# Designing a nanobody against a tail assembly chaperone

The target is a tail assembly chaperone from Caudoviricetes.

Target sequence: MSTTVREVGTITVETKIEIEVVKLNPDRLELRAGDQVIAAASLDDWSGKRVVDINLVSNFTNAFYVPDENEAIDALEDIGQLYLALKKGDL

Starting nanobody, numbered sequentially along the chain: QVQLVESGGGLVQAGGSLRLSCAASGYTSGLNKMGWYRQAPGKERELVAGILLGLGATYYADSVKGRFTISRDNAKNTVYLQMNSLKPEDTAVYYCAARSLSPPDYWYWGQGTQVTVSS

A model of the two together, with the target as the first chain:
Amino acid sequence: MSTTVREVGTITVETKIEIEVVKLNPDRLELRAGDQVIAAASLDDWSGKRVVDINLVSNFTNAFYVPDENEAIDALEDIGQLYLALKKGDL
Amino acid sequence: QVQLVESGGGLVQAGGSLRLSCAASGYTSGLNKMGWYRQAPGKERELVAGILLGLGATYYADSVKGRFTISRDNAKNTVYLQMNSLKPEDTAVYYCAARSLSPPDYWYWGQGTQVTVSS
Repeated sequence: MSTTVREVGTITVETKIEIEVVKLNPDRLELRAGDQVIAAASLDDWSGKRVVDINLVSNFTNAFYVPDENEAIDALEDIGQLYLALKKGDL
Repeated sequence: QVQLVESGGGLVQAGGSLRLSCAASGYTSGLNKMGWYRQAPGKERELVAGILLGLGATYYADSVKGRFTISRDNAKNTVYLQMNSLKPEDTAVYYCAARSLSPPDYWYWGQGTQVTVSS
């Protein structure tokens, strides 16, 4: 069960889509556009570090480290704002 | 859904080398890490080597550091495991694994390839 920790915004075309940062558990946050995960932050079990992964480009993910959960939430919000700007520009 | 196909396993003498390949197909844009696990008879499956696809960071089990190298091609759909200075204790079934960002958070596995190192 997820909990929304930050509302990022909405896009409206024919169907309104919520863009939000949700917390799934203490080690995982997701930036969702409706049911689609467009970025996530997790405590990676191989590295032991928090990693933000961006899934906006087919066959290529960008990622970076963040020091804690608050920085992860802020980063996901920033990515969400970029996503919103790109979607508005596509129309 | 992602399909993983391993190749490159076989029989090799101690001190020899093998190169394993794992090709991913299907919806691969959501993958965030890929790697190799191995399982010897009577043992638990263990991480051998992994790569975080976004960062390019690599990880190795202590038992293979300096001998094995994980890498990927420019398309990021194929990972390789170069295994040098092979030892009999490296004998196992090697599984390619990939993890997805998409819910539910879960792993995809290949069917495995046998590596046998004779003394």

All structures and binding effects described here come from a prediction model, not from laboratory measurement.

## Round 1

What happens with tyrosine in place of Leu101 and leucine in place of Trp107, both in the nanobody's CDR3? Predicted affinity falls. Leu101 originally lies against the target's Asp53 and Asn55 and bonds to Arg28 through its backbone, while Trp107 rests on the target's Trp46. The variant cannot be placed reliably, so either replacement could be responsible.

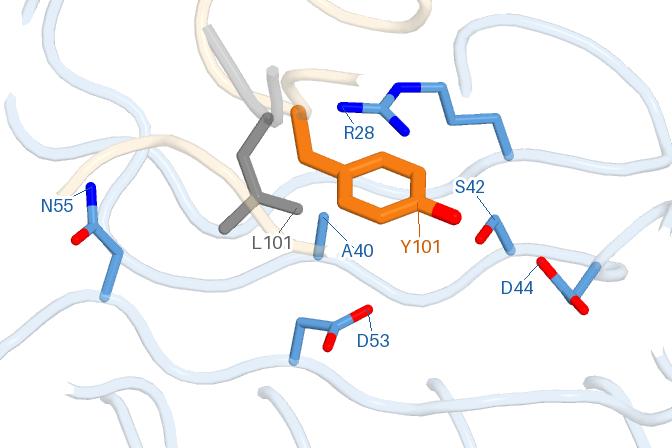
Tyrosine in place of Leu101, overlaid on the earlier pose near Arg28, Asp53 and Asn55, with the old side chain gray, the new one orange and target residues blue. Dashes in these pictures mark polar contacts in a single prediction; the text follows the consensus of the predictions, so the two can differ.

## Round 2

Does isoleucine in place of Leu55, in CDR2, make a difference? Predicted binding is improved. Leucine touches the target's Ala63 and Tyr65, and isoleucine adds Val51 and Phe64. Branching closer to the backbone probably suits this hydrophobic patch. CDR3 also gains packing, although the binder's Ser29 leaves the target's Ser58. Ile55 is carried forward.

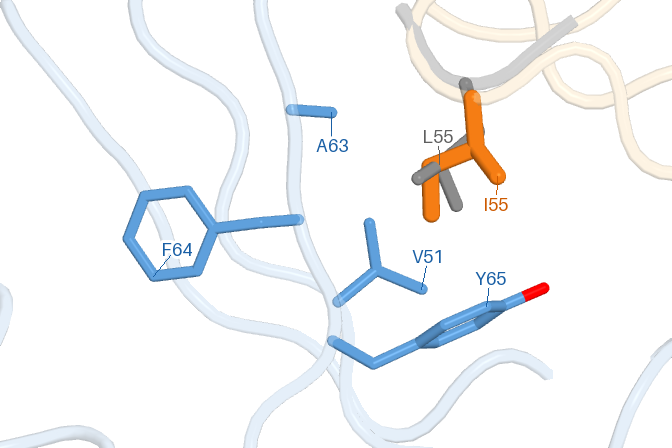
Isoleucine in place of Leu55, beside the target's Val51, Ala63, Phe64 and Tyr65.

## Round 3

What about valine in place of Lys33 and phenylalanine in place of Gly35, both in CDR1? Predicted affinity falls sharply, and no convincing complex emerges. Lys33 forms salt bridges with the target's Asp44 and Asp45 and leans on Trp46, which Gly35 only grazes. Valine cannot pair with those charges, and phenylalanine may crowd the site, but the two effects cannot be separated.

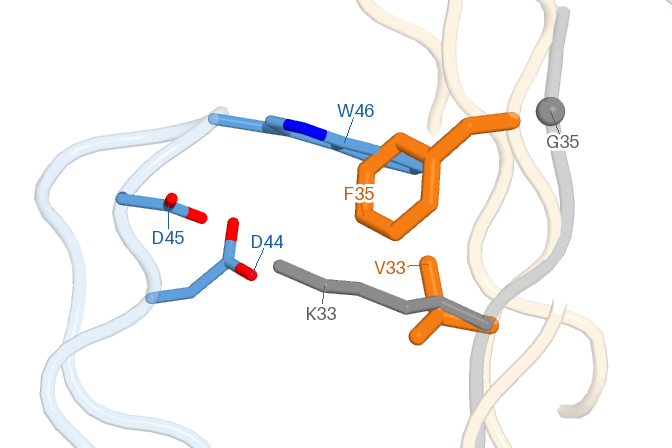
Valine in place of Lys33 and phenylalanine in place of Gly35, overlaid on the earlier pose near Asp44, Asp45 and Trp46.

## Round 4

How does arginine in place of Tyr59, in CDR2, fare? Predicted binding is greatly reduced. The tyrosine sits against the target's Trp46, whereas arginine leaves the binder's position uncertain. A long, charged side chain may be a poor neighbour for that ring here.

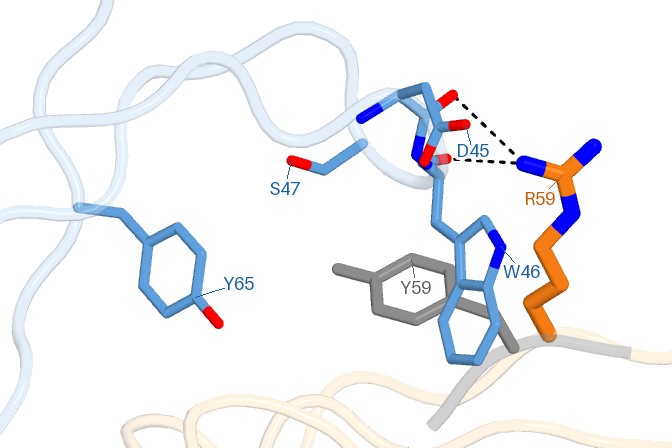
Arginine in place of Tyr59, near the target's Asp45, Trp46, Ser47 and Tyr65.

## Round 5

Suppose we put asparagine in place of Gly35 and glycine in place of Tyr59? Predicted affinity drops steeply, with no dependable pose. Both binder positions border the target's Trp46. One replacement adds bulk and the other removes a packing surface, and either might unsettle that region.

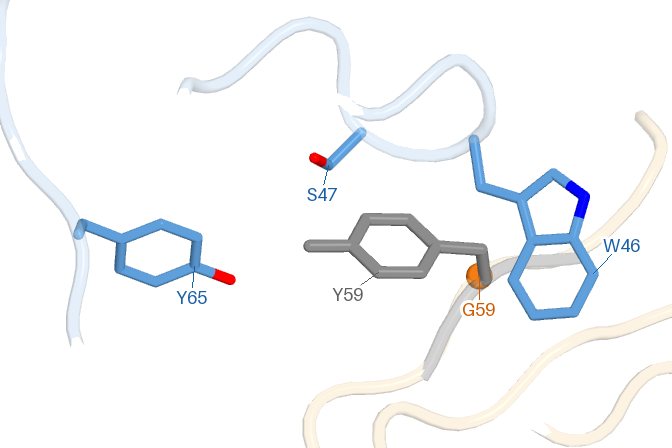
Glycine in place of Tyr59, overlaid on the earlier pose near Trp46, Ser47 and Tyr65.

## Round 6

What follows from tyrosine in place of Pro103, in CDR3? Predicted affinity rises substantially. Neither residue touches the target consistently, so direct contacts do not explain the gain. Elsewhere, the binder's Ser29 and Gly30 gain hydrogen bonds to the target's Asn55, and Gly30 pairs with the backbone of Asn59, while CDR3 gives up some packing. Removing proline's constraint may let the loops settle differently. Tyr103 joins Ile55 in the best design so far.

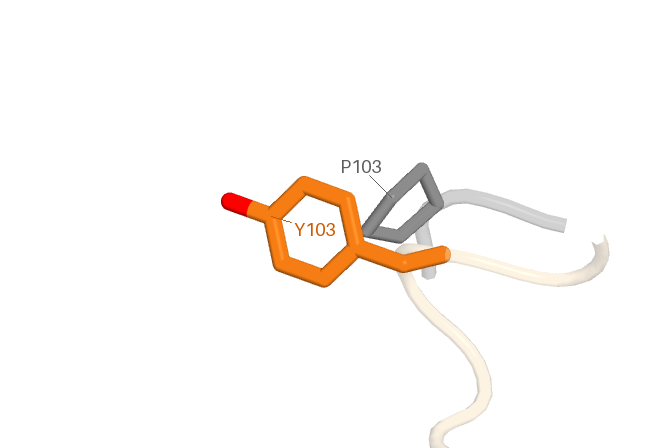
Tyrosine in place of Pro103, with no target residue close enough to be drawn.

## Round 7

And threonine in place of Gly30, in CDR1? Predicted binding is reduced. Glycine's backbone bonds to the target's Asn55 and Asn59, but threonine merely brushes Asn55. The backbone bond between the binder's Gly54 and the target's Ala63 also disappears. The loop may need a shape that glycine adopts most easily.

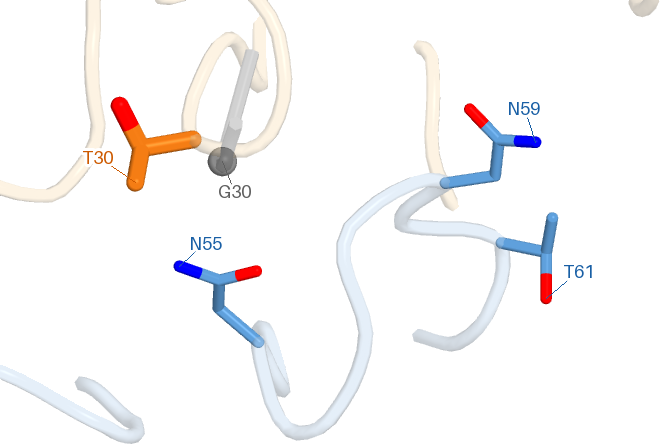
Threonine in place of Gly30, near the target's Asn55, Asn59 and Thr61.

## Round 8

What does lysine in place of Pro104, in CDR3, do? It lowers predicted affinity considerably. Proline rests against the target's Arg28, while lysine finds no lasting partner, and CDR1 loses contacts with the target's Asn55, Asn59 and Phe60. Lost rigidity, or a positive charge near arginine, could be the cause.

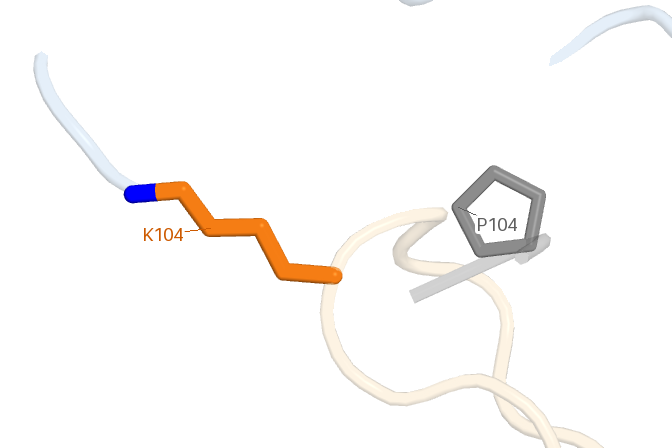
Lysine in place of Pro104, with the old binder overlaid on the new pose and no target residue close enough to be drawn.

## Round 9

What if the only change is leucine in place of Gly35? Predicted binding is heavily reduced, and the binder has no reliable placement. Glycine hardly touches the target's Trp46, yet every larger residue tried here accompanies a steep loss, this time without a second replacement. Its value probably lies in the space it leaves.

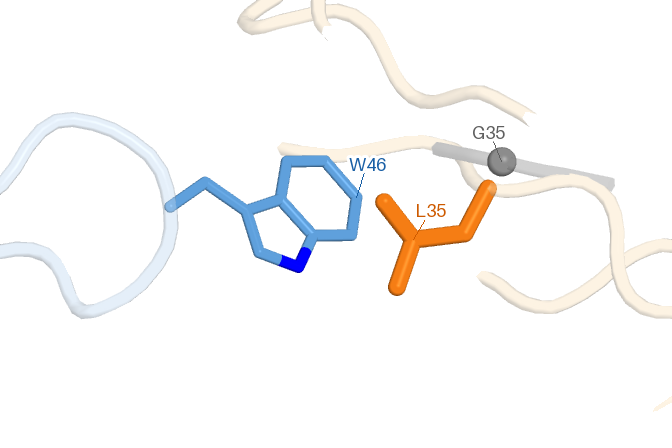
Leucine in place of Gly35, overlaid on the earlier pose beside Trp46.

## Round 10

How about glycine in place of Ile51, in CDR2? Predicted affinity falls a long way, and the pose becomes uncertain. The isoleucine's faint contact with the target's Trp46 hardly accounts for this. More likely, it supports the nanobody's own fold beneath CDR2.

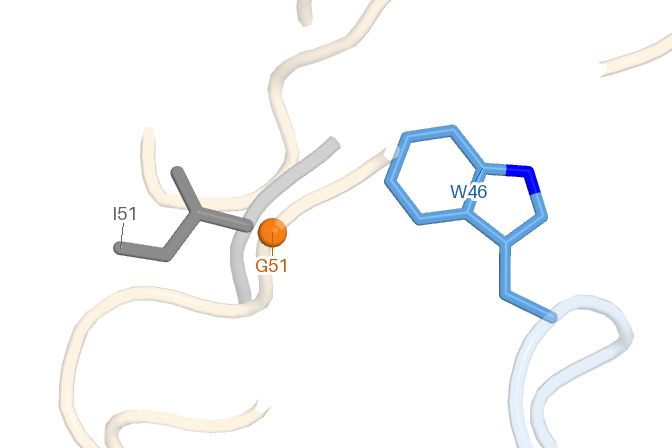
Glycine in place of Ile51, near the target's Trp46.

## Round 11

Where does alanine in place of Gly30 lead? Predicted affinity falls. The backbone bonds to the target's Asn55 and Asn59 give way to glancing contact with Asn55 and Thr61, and the binder's Gly54 again loses its bond to Ala63. Even a methyl group seems enough to disturb this loop.

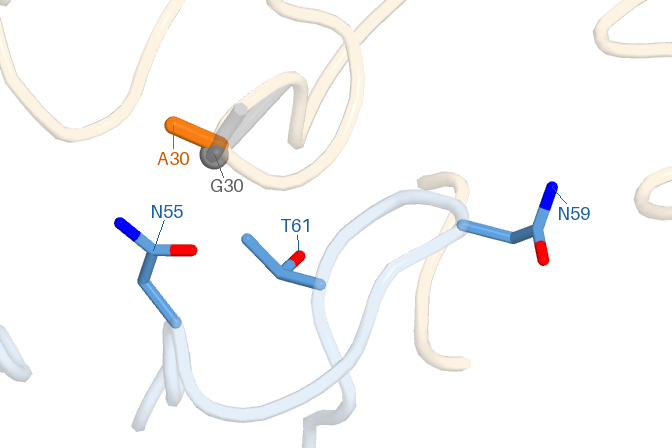
Alanine in place of Gly30, near the target's Asn55, Asn59 and Thr61.

## Round 12

What comes of serine in place of Leu101? A large fall in predicted affinity. Serine keeps the backbone bond to the target's Arg28, touches Asp53 and hydrogen-bonds to Asn55, but gives up leucine's packing on Val37 and Ala39. The binder's Ser29 and Gly30 lose their hydrogen bonds too. New polar contacts apparently cannot make up for these losses.

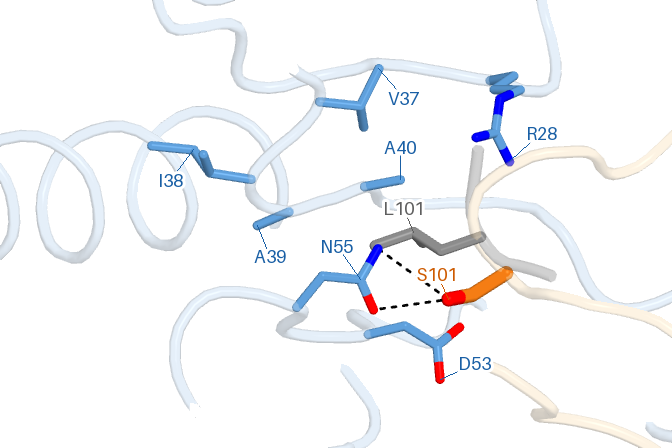
Serine in place of Leu101, near the target's Arg28, Val37, Ala39, Asp53 and Asn55.

## Round 13

Now, what about serine in place of Gly30 with lysine in place of Leu52, in CDR2? Predicted binding is strongly reduced. Serine loses glycine's backbone bonds. Lysine trades leucine's packing on the target's Asp44 and Trp46 for contact with Val51 and a salt bridge to Asp53, while the binder's Leu31 loses its hold on Phe60 and Thr61. Since other replacements of Gly30 also lose ground, lysine's share is unclear.

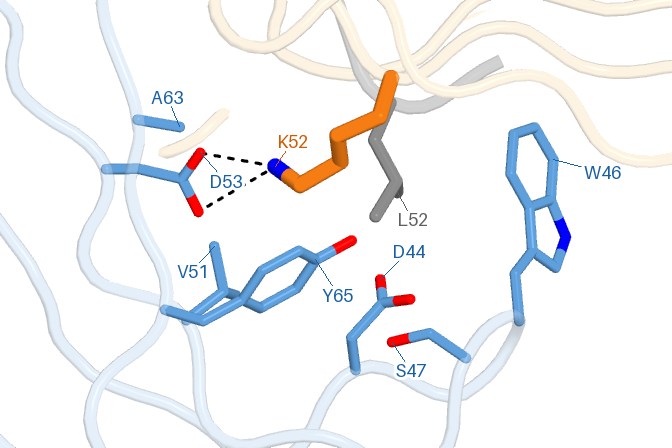
Lysine in place of Leu52, near the target's Asp44, Trp46, Val51 and Asp53.

## Round 14

How does asparagine in place of Tyr59 compare? Predicted binding is essentially unchanged. Asparagine still meets the target's Trp46, though it no longer reaches Ser47 and a few hydrogen bonds elsewhere disappear. An aromatic ring therefore seems optional here. The best design so far retains tyrosine.

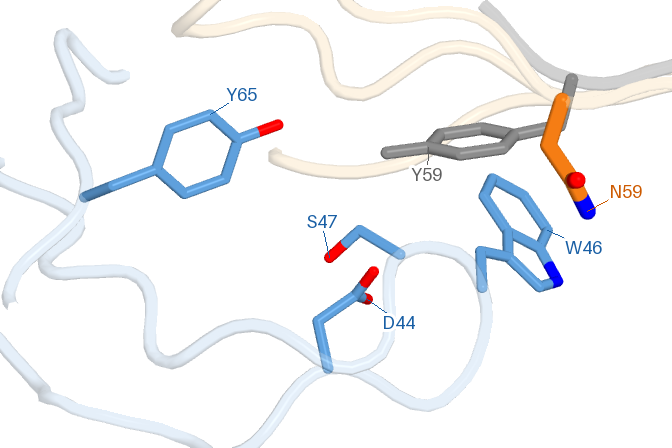
Asparagine in place of Tyr59, near the target's Trp46, Ser47 and Tyr65.

## Round 15

What is the effect of tyrosine in place of Leu31, in CDR1? Predicted affinity falls. Tyrosine preserves the backbone bonds to the target's Asn59 and Thr61 and the packing on Phe60, and adds packing on Asn59. The binder's Ser29 loses its bond to Asn55, but the contacts offer no clear explanation.

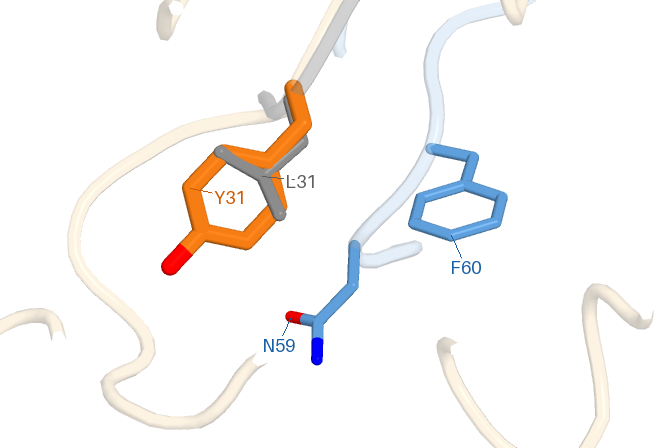
Tyrosine in place of Leu31, beside the target's Asn59 and Phe60.

## Round 16

And tryptophan in place of Leu31, together with aspartate in place of Ala57, in CDR2? Predicted affinity rises. Tryptophan keeps leucine's contacts, covers the target's Asn59 as well and gains further backbone bonding to Thr61. Where alanine scarcely reaches the target's Tyr65, aspartate packs against it and forms a hydrogen bond, as carboxylates readily do with tyrosine. The binder's Tyr59 also bonds to Tyr65, although Ser29 and Gly30 release the target's Asn55. Both replacements are kept, and neither can be credited alone.

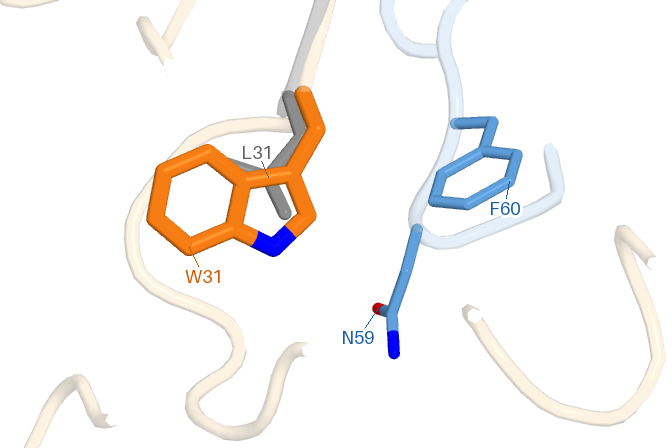
Tryptophan in place of Leu31, beside the target's Asn59 and Phe60.

## Round 17

What happens with phenylalanine in place of both Leu53 and Tyr59, in CDR2? Predicted binding is much reduced. The binder's Phe53 touches the target's Phe60 as leucine does, but its Met34 and Asn74 lose contact with that ring, and Gly54 loses its bond to Ala63. Phe59 still meets the target's Trp46 and Ser47 but lacks the hydroxyl that bonds to Tyr65. Crowding, the missing bond or both may be responsible.

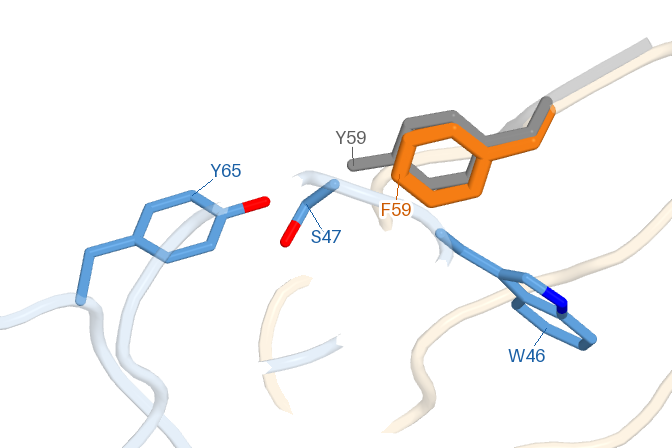
Phenylalanine in place of Tyr59, near the target's Trp46, Ser47 and Tyr65.

## What the predictions favor

The best design overall comes from round 16 and carries Trp31, Ile55, Asp57 and Tyr103. Its predicted binding is greatly improved over the start, and its modelled interface is moderately confident.

Final sequence: QVQLVESGGGLVQAGGSLRLSCAASGYTSGWNKMGWYRQAPGKERELVAGILLGIGDTYYADSVKGRFTISRDNAKNTVYLQMNSLKPEDTAVYYCAARSLSYPDYWYWGQGTQVTVSS

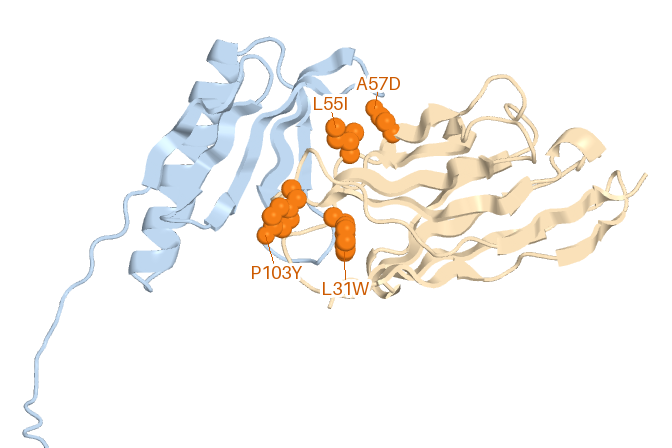
The whole final complex, with the target pale blue, the binder pale orange and side chains that differ from the start as orange spheres.

The predictions favor surrounding the target's Trp46 with the binder's Lys33, Leu47, Leu52, Tyr59 and Trp107, with the lysine also pairing with Asp44 and Asp45. Position 59 tolerates asparagine, but arginine is disfavored.

Along the target's stretch from Asn59 to Tyr65, they favor backbone bonds from binder positions 31 and 54, packing on Phe60 from Trp31, Met34 and Leu53, and a branched hydrophobic Ile55. The binder's Asp57 and Tyr59 supply hydrogen bonds to Tyr65, though Trp31 and Asp57 are supported only as a pair. In CDR3, they favor hydrophobic Leu101 against the target's Val37 and Ala39, tyrosine over proline at 103, and Pro104 beside the target's Arg28.

They argue against adding side chains at the binder's Gly30 or Gly35, stripping away Ile51, placing lysine at 104 or tyrosine at 31, and exchanging Leu101's packing for a small polar side chain.